# Designing a nanobody against microsporidian LSm1

The target is U6 snRNA-associated Sm-like protein LSm1 from Microsporidia, a member of the Sm-like family of RNA-binding proteins.

Target sequence, possibly a single domain: MASGDFDDTRDYEKYLEQEVVVMLRDGRYLYGVMKSFDQFNSVTLDGVIERIFHDTRYAERRHELFIIRGENITMIGLSPPDVEEGLEQADFWALKNEILGL

Starting nanobody: EVQLVESGGGVVQPGGSLRLSCAASGFTFSEYAMYWYRQAAGIERELIASILLGGITYYVDSVKGRFTISRDNSENTMYLQMNSLRAEDTGLYYCARLPDNGATSPDPAPEDMAYWGQGTLVTVSS

The site centres on the target's mostly strand-forming stretch from Arg61 to Arg69, with the helical residues Asn72 and Trp93 nearby. The nanobody lays its third binding loop, CDR3, along this stretch, while its second, CDR2, touches target Ile67. Numbering is sequential along each chain and follows no antibody scheme.

All structures and binding changes here are computed predictions, not laboratory observations. Each candidate is built from the best design so far, called the baseline, and compared with it.

## Candidate 1

Is binding gained or reduced with tyrosine 58 to arginine, aspartate 107 to tyrosine and aspartate 112 to glutamate?

Prediction: Gained.

Binder Tyr58 only grazes target Glu64, whereas the positively charged Arg58 rests against it and forms a salt bridge. Binder position 107 gives up its hydrogen bond to target His63, while Glu112 keeps aspartate's contacts with target Arg61 and Trp93. The new salt bridge plausibly helps, though its effect is not isolated. All three substitutions enter the baseline.

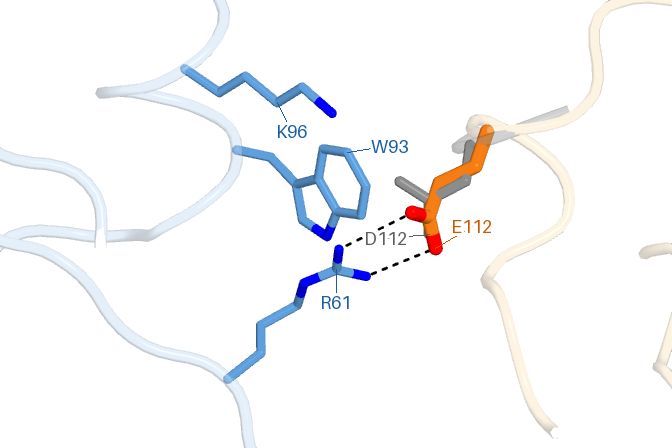
Aspartate 112 to glutamate, with the old side chain gray, the new one orange, and target Arg61, Trp93 and Lys96 blue. These views use one predicted model apiece and draw its polar contacts as dashes; a bond that most other predictions lack is treated as absent in the text.

## Candidate 2

Would asparagine 101 to methionine, alanine 103 to tryptophan and threonine 104 to tryptophan disrupt binding?

Prediction: Yes, severely.

In the baseline, these residues meet target Arg69, Phe66 and Ile67, respectively. The candidate cannot be placed reliably on the target, so its contacts are unknown. Two tryptophans may be too bulky for a loop lying so close to the strand.

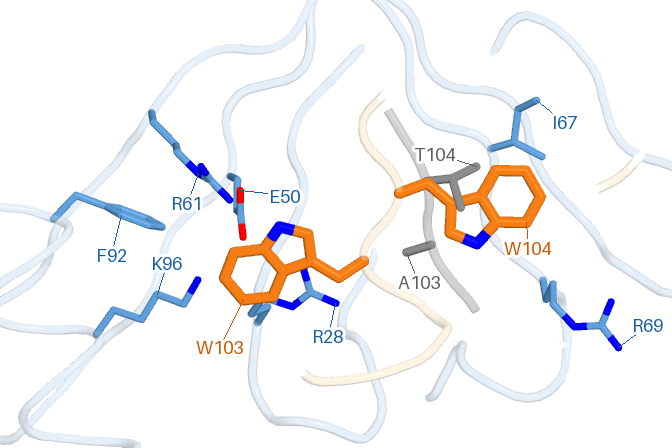
Alanine 103 and threonine 104 to tryptophan, shown with target residues including Ile67 and Arg69.

## Candidate 3

Is the variant with leucine 52 to valine and glycine 102 to proline an improvement over the baseline?

Prediction: No, it's a large step backward.

Binder Leu52 sits against target Ile67, and binder Gly102 shares a backbone hydrogen bond with target Arg69. No dependable complex emerges after the change. Valine has a shorter reach, while proline restricts the backbone and lacks an amide hydrogen, so either could be responsible.

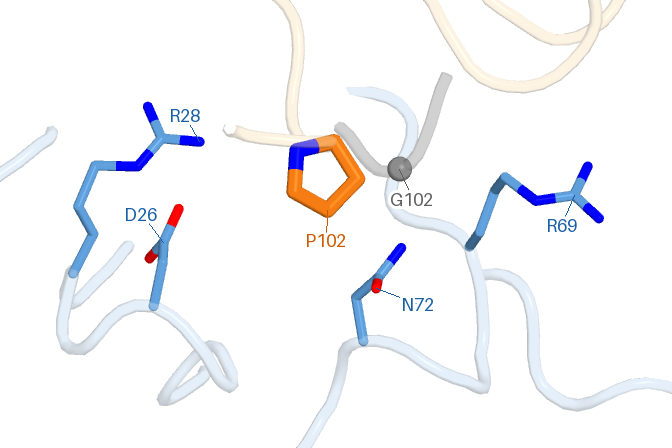
Glycine 102 to proline, with target Asp26, Arg28, Arg69 and Asn72.

## Candidate 4

In what direction, if any, would leucine 52 to methionine, serine 105 to tryptophan and alanine 109 to isoleucine move binding?

Prediction: Sharply downward.

The replaced residues touch target Ile67, His63, Phe66 and Trp93, and the new arrangement is uncertain. The binder's small Ser105 fits against the rings of target His63 and Phe66, where tryptophan may lack room.

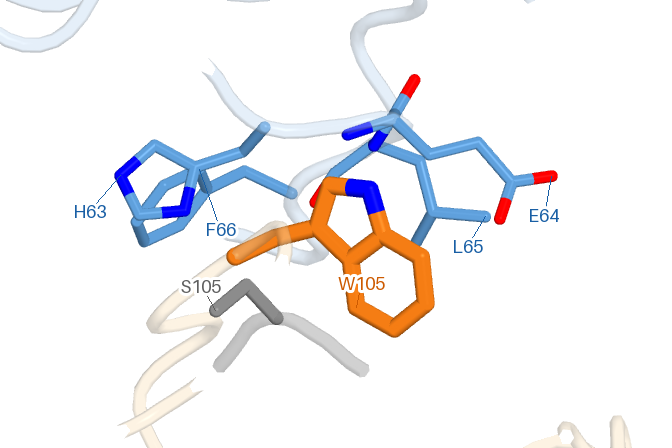
Serine 105 to tryptophan, overlaid on the baseline pose beside target His63 through Phe66.

## Candidate 5

Is binding gained or reduced with asparagine 101 to aspartate, glycine 102 to tyrosine and threonine 104 to valine?

Prediction: Greatly reduced.

Binder Asn101 lies against target Arg69, so a negative charge there might seem attractive. But the other substitutions alter residues whose backbones bond to target Arg69 and Ile67, and no convincing binding mode remains. Losing glycine's flexibility is one possible cause.

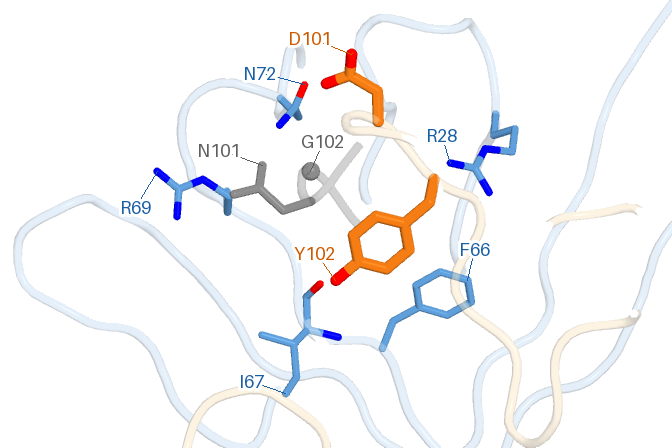
Asparagine 101 to aspartate and glycine 102 to tyrosine, overlaid on the baseline pose with target Arg28, Arg69 and Asn72.

## Candidate 6

Would glycine 102 to alanine, serine 105 to glutamate and alanine 109 to tyrosine disrupt binding?

Prediction: Yes, badly.

Binder Ala102 keeps the backbone bond to target Arg69 and touches Asn72, while binder Glu105 still meets target His63 and Phe66. Tyrosine at 109 loses alanine's contact with target Trp93. With so much preserved, the contacts do not explain the size of the drop.

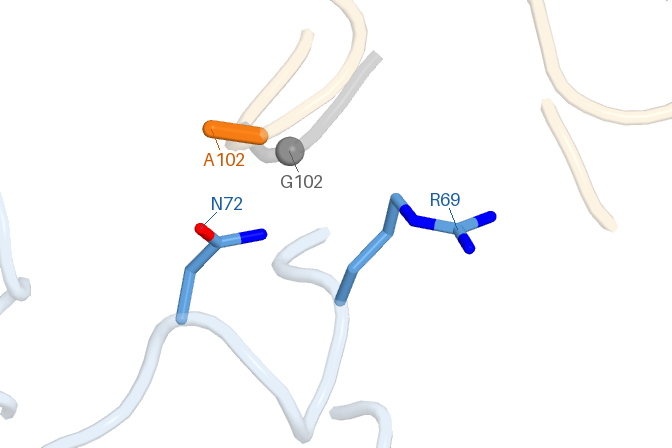
Glycine 102 to alanine, with target Arg69 and Asn72.

## Candidate 7

Is the variant with leucine 52 to tyrosine and arginine 58 to threonine an improvement over the baseline?

Prediction: No, it's a major setback.

The candidate's placement is unresolved. Neutral threonine cannot reproduce arginine's salt bridge to target Glu64, and tyrosine may fit target Ile67 less well than leucine does, so both CDR2 contacts could suffer.

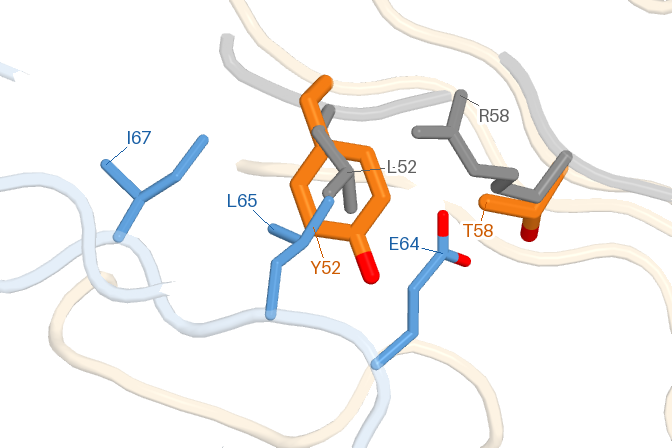
Arginine 58 to threonine and leucine 52 to tyrosine, overlaid on the baseline pose with target Glu64, Leu65 and Ile67.

## Candidate 8

In what direction, if any, would leucine 53 to tyrosine, asparagine 101 to leucine and glutamate 112 to arginine move binding?

Prediction: Steeply downward.

In the baseline, Leu53 brushes target Ile67, Asn101 meets target Arg69, and Glu112 pairs with target Arg61. The candidate yields no trustworthy structure for the complex. Reversing the charge at 112 probably turns an attraction into a repulsion.

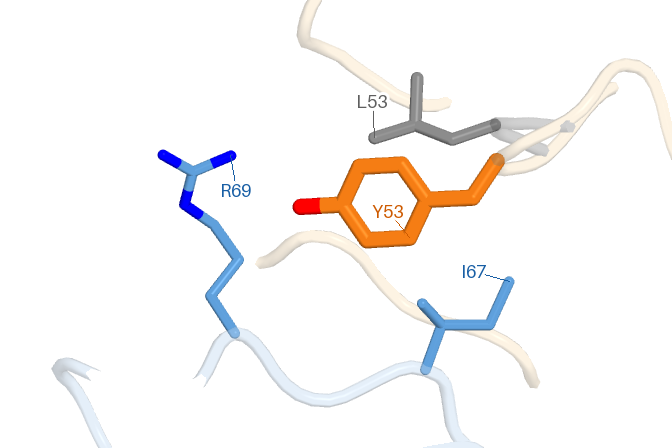
Leucine 53 to tyrosine, overlaid on the baseline pose with target Ile67 and Arg69.

## Candidate 9

Is binding gained or reduced with leucine 52 to phenylalanine and tyrosine 107 to phenylalanine?

Prediction: Much reduced.

The new contacts cannot be read with confidence. Binder Tyr107 only skims target Glu64 and loses just a hydroxyl group. Suspicion therefore leans toward position 52, where a rigid ring replaces the leucine touching target Ile67.

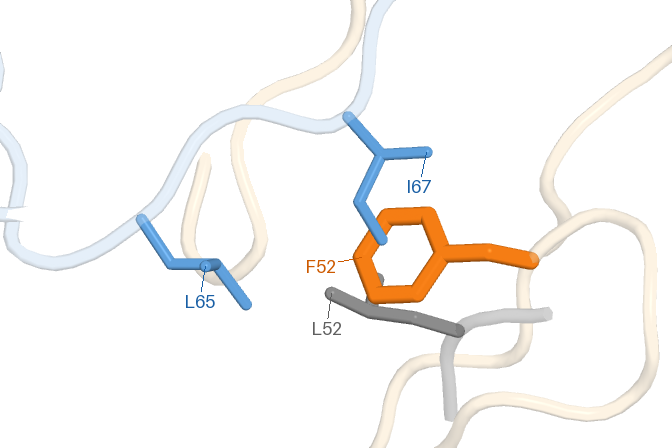
Leucine 52 to phenylalanine, with target Leu65 and Ile67.

## Candidate 10

Would threonine 104 to valine, proline 106 to valine and alanine 109 to serine disrupt binding?

Prediction: Yes, strongly.

Binder Val104 keeps the backbone bond to target Ile67. Val106, which has the amide hydrogen that proline lacks, adds one to target Leu65. However, the binder loses Arg58's salt bridge to target Glu64, Asn101's contact with target Arg69 and position 109's contact with target Trp93. These losses may outweigh the new bond.

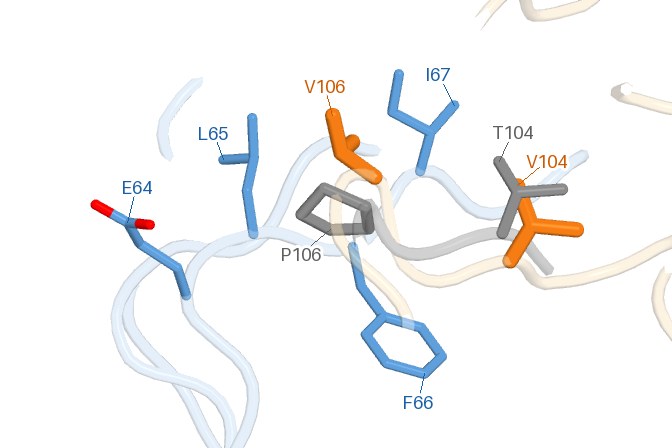
Threonine 104 and proline 106 to valine, with target Glu64 through Ile67.

## Candidate 11

Is the variant with threonine 104 to valine and glutamate 112 to aspartate an improvement over the baseline?

Prediction: Yes, an improvement.

Binder Val104 retains the backbone bond to target Ile67, and Asp112 still engages target Arg61 and Trp93. Binder Ala103 now reaches target Ile68, and Glu111 replaces Ala109 against target Trp93. Valine offers threonine's branched shape without its hydroxyl, which may suit this hydrophobic stretch, though the shorter acid could also matter. Both substitutions join the baseline.

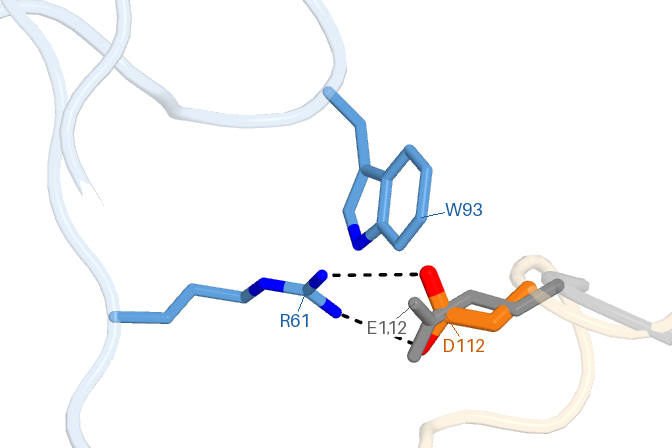
Glutamate 112 to aspartate, with target Arg61 and Trp93.

## Candidate 12

In what direction, if any, would asparagine 101 to valine, alanine 103 to methionine and tyrosine 107 to glutamate move binding?

Prediction: Far downward.

Binder Ala103 nestles against target Phe66 and Ile68, with Asn101 against target Arg69. Methionine may overfill alanine's space, but without a reliable complex, the cause stays open.

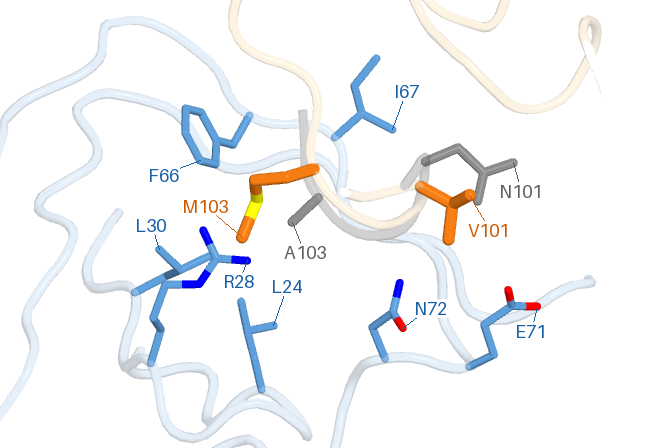
Alanine 103 to methionine and asparagine 101 to valine, with target residues including Leu24, Phe66 and Asn72.

## Candidate 13

Is binding gained or reduced with leucine 53 to aspartate and proline 106 to methionine?

Prediction: Heavily reduced.

Binder Met106 adds a backbone bond to target Leu65, but Asp53 loses leucine's light touch on target Ile67. Binder Ala103 also lets go of target Ile68, and Asp112 of target Trp93. The lost packing, or a charge near a hydrophobic surface, could account for the decline.

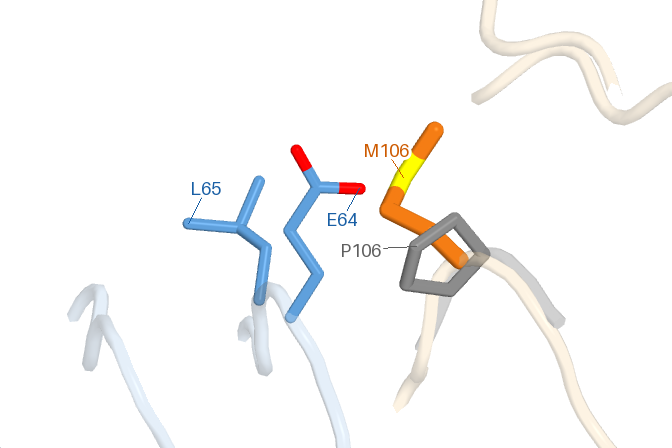
Proline 106 to methionine, with target Glu64 and Leu65.

## Candidate 14

Would leucine 52 to isoleucine, tyrosine 107 to histidine and aspartate 112 to proline disrupt binding?

Prediction: Yes, severely.

No clear docking arrangement emerges. Proline cannot supply aspartate's salt bridge to target Arg61, a likely cost, and isoleucine's different branching may alter the fit against target Ile67.

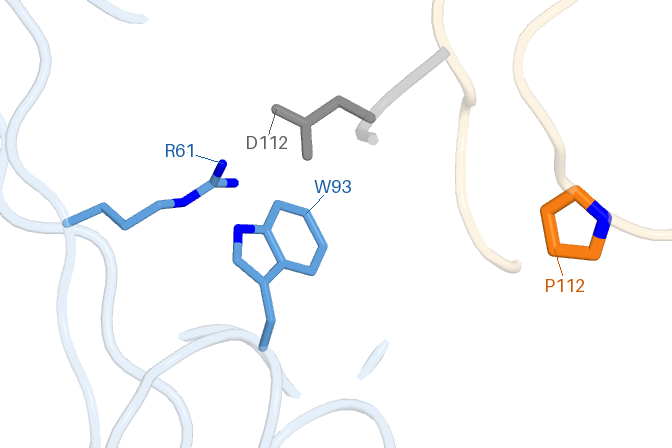
Aspartate 112 to proline, overlaid on the baseline pose with target Arg61 and Trp93.

## Candidate 15

Is the variant with leucine 52 to isoleucine, asparagine 101 to alanine and alanine 103 to tyrosine an improvement over the baseline?

Prediction: No, it's a long step backward.

The original residues together contact target Phe66 through Arg69, and where their replacements sit is uncertain. As in candidates 2 and 12, a large side chain at 103 may crowd the strand.

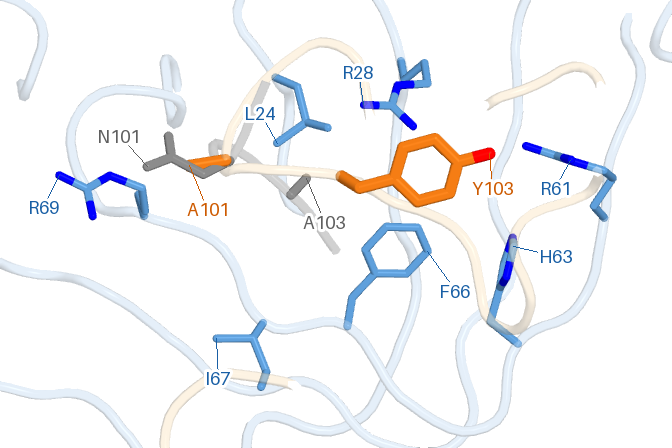
Alanine 103 to tyrosine and asparagine 101 to alanine, overlaid on the baseline pose with target residues including Phe66 and Arg69.

## Candidate 16

In what direction, if any, would asparagine 101 to threonine, serine 105 to alanine and proline 106 to glutamine move binding?

Prediction: Sharply downward.

Binder Gln106 gains the backbone bond to target Leu65 but loses proline's packing there. Ala105 lacks serine's hydrogen bond to target His63, Thr101 hardly reaches target Arg69, and binder Arg58 parts from target Glu64. The accumulated losses probably dominate.

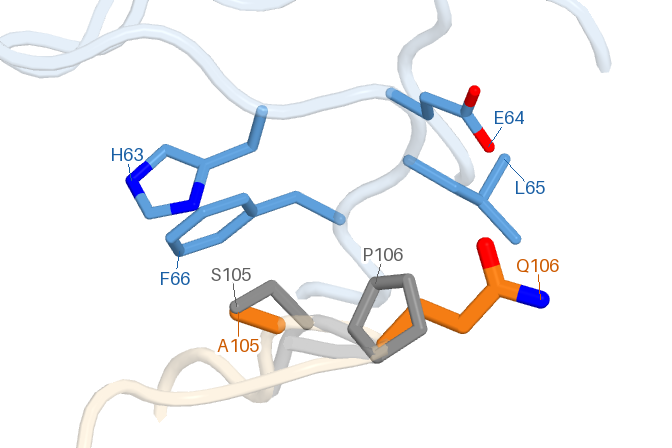
Serine 105 to alanine and proline 106 to glutamine, with target His63 through Phe66.

## Candidate 17

Is binding gained or reduced with glycine 102 to tyrosine, alanine 103 to glycine and alanine 109 to serine?

Prediction: Greatly reduced.

Binder position 102 trades its backbone bonds to target Arg69 and Asn72 for one to target Arg28. Its tyrosine leans on target Phe66, which Gly103 now only grazes. Although Ser109 meets target Trp93, binder Leu52 leaves target Ile67. The loop appears to have shifted into a poorer alignment.

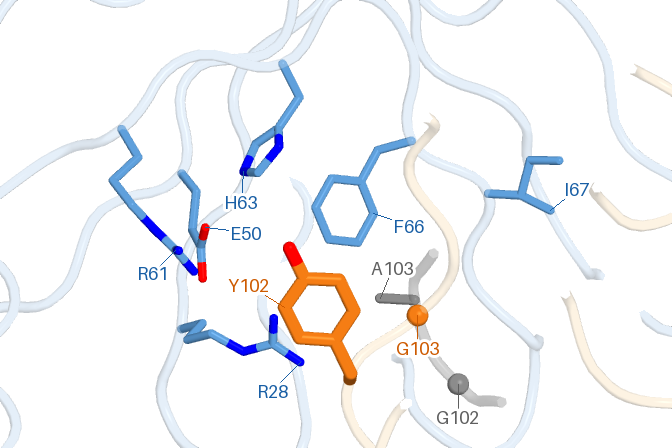
Glycine 102 to tyrosine and alanine 103 to glycine, with the old binder overlaid on the new pose near target Arg28, Phe66 and Ile67.

## Candidate 18

Would proline 106 to valine, tyrosine 107 to aspartate and alanine 109 to serine disrupt binding?

Prediction: No, it enhances binding.

Binder Val106 keeps proline's packing against target Leu65, adds a backbone bond to it and touches target Glu64. Where tyrosine made little contact, Asp107 meets target His63 and hydrogen-bonds to the backbone of target Glu64, despite their like charges. Ser109 gains a hydrogen bond to target Arg61, though Ala103 loses target Ile68. All three substitutions are kept.

Candidate 10 differs from this design only at 107 and 112, so the aspartates at one or both positions appear to make the combination work.

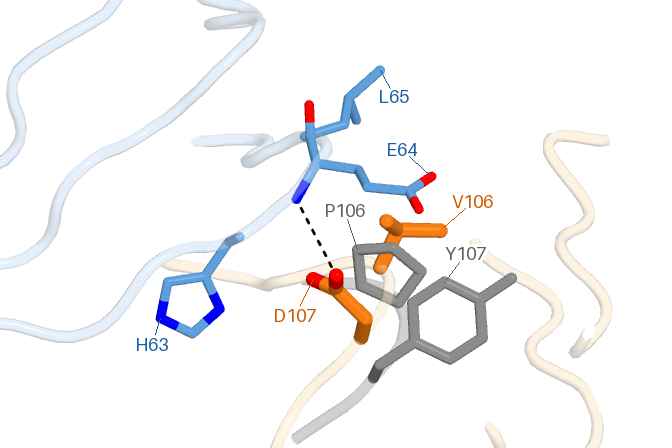
Proline 106 to valine and tyrosine 107 to aspartate, with target His63, Glu64 and Leu65.

## What this target wants

Candidate 18 is the best design overall and is predicted to bind far better than the starting nanobody. Its net substitutions are tyrosine 58 to arginine, threonine 104 to valine, proline 106 to valine and alanine 109 to serine.

Final sequence: EVQLVESGGGVVQPGGSLRLSCAASGFTFSEYAMYWYRQAAGIERELIASILLGGITRYVDSVKGRFTISRDNSENTMYLQMNSLRAEDTGLYYCARLPDNGAVSVDPSPEDMAYWGQGTLVTVSS

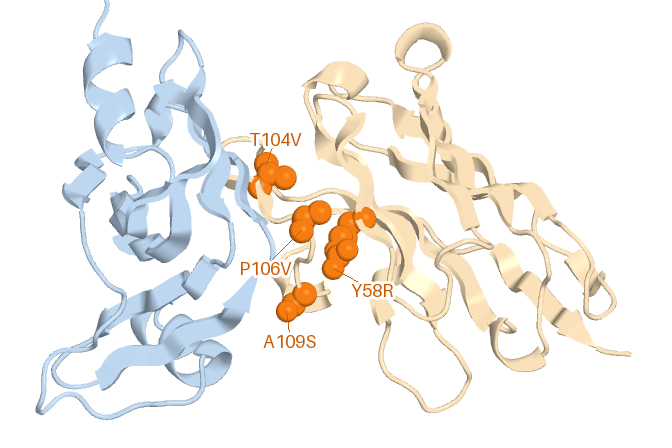
The final complex, with the target pale blue, the binder pale orange and side chains that differ from the start as orange spheres.

The predictions favor a CDR3 that pairs backbone to backbone with the target: binder Gly102 with Arg69, Val104 with Ile67, and Val106 with Leu65. Between these, they favor small side chains, with Ala103 against target Phe66 and Ser105 bonded to target His63.

Around that core, they favor complementary charges, pairing binder Arg58 with target Glu64 and an acid at 112 with target Arg61. Binder Asp107 and Ser109 add hydrogen bonds, Leu52 covers target Ile67, Asn101 meets target Arg69, and Glu111 and Asp112 rest on target Trp93.

The predictions disfavor replacing binder Leu52, Asn101 or Gly102, adding bulk at 103 or 105, or giving up either salt bridge, even for an extra backbone bond. Because every candidate combines substitutions, these preferences are inferred from patterns, and none is established for a single residue alone.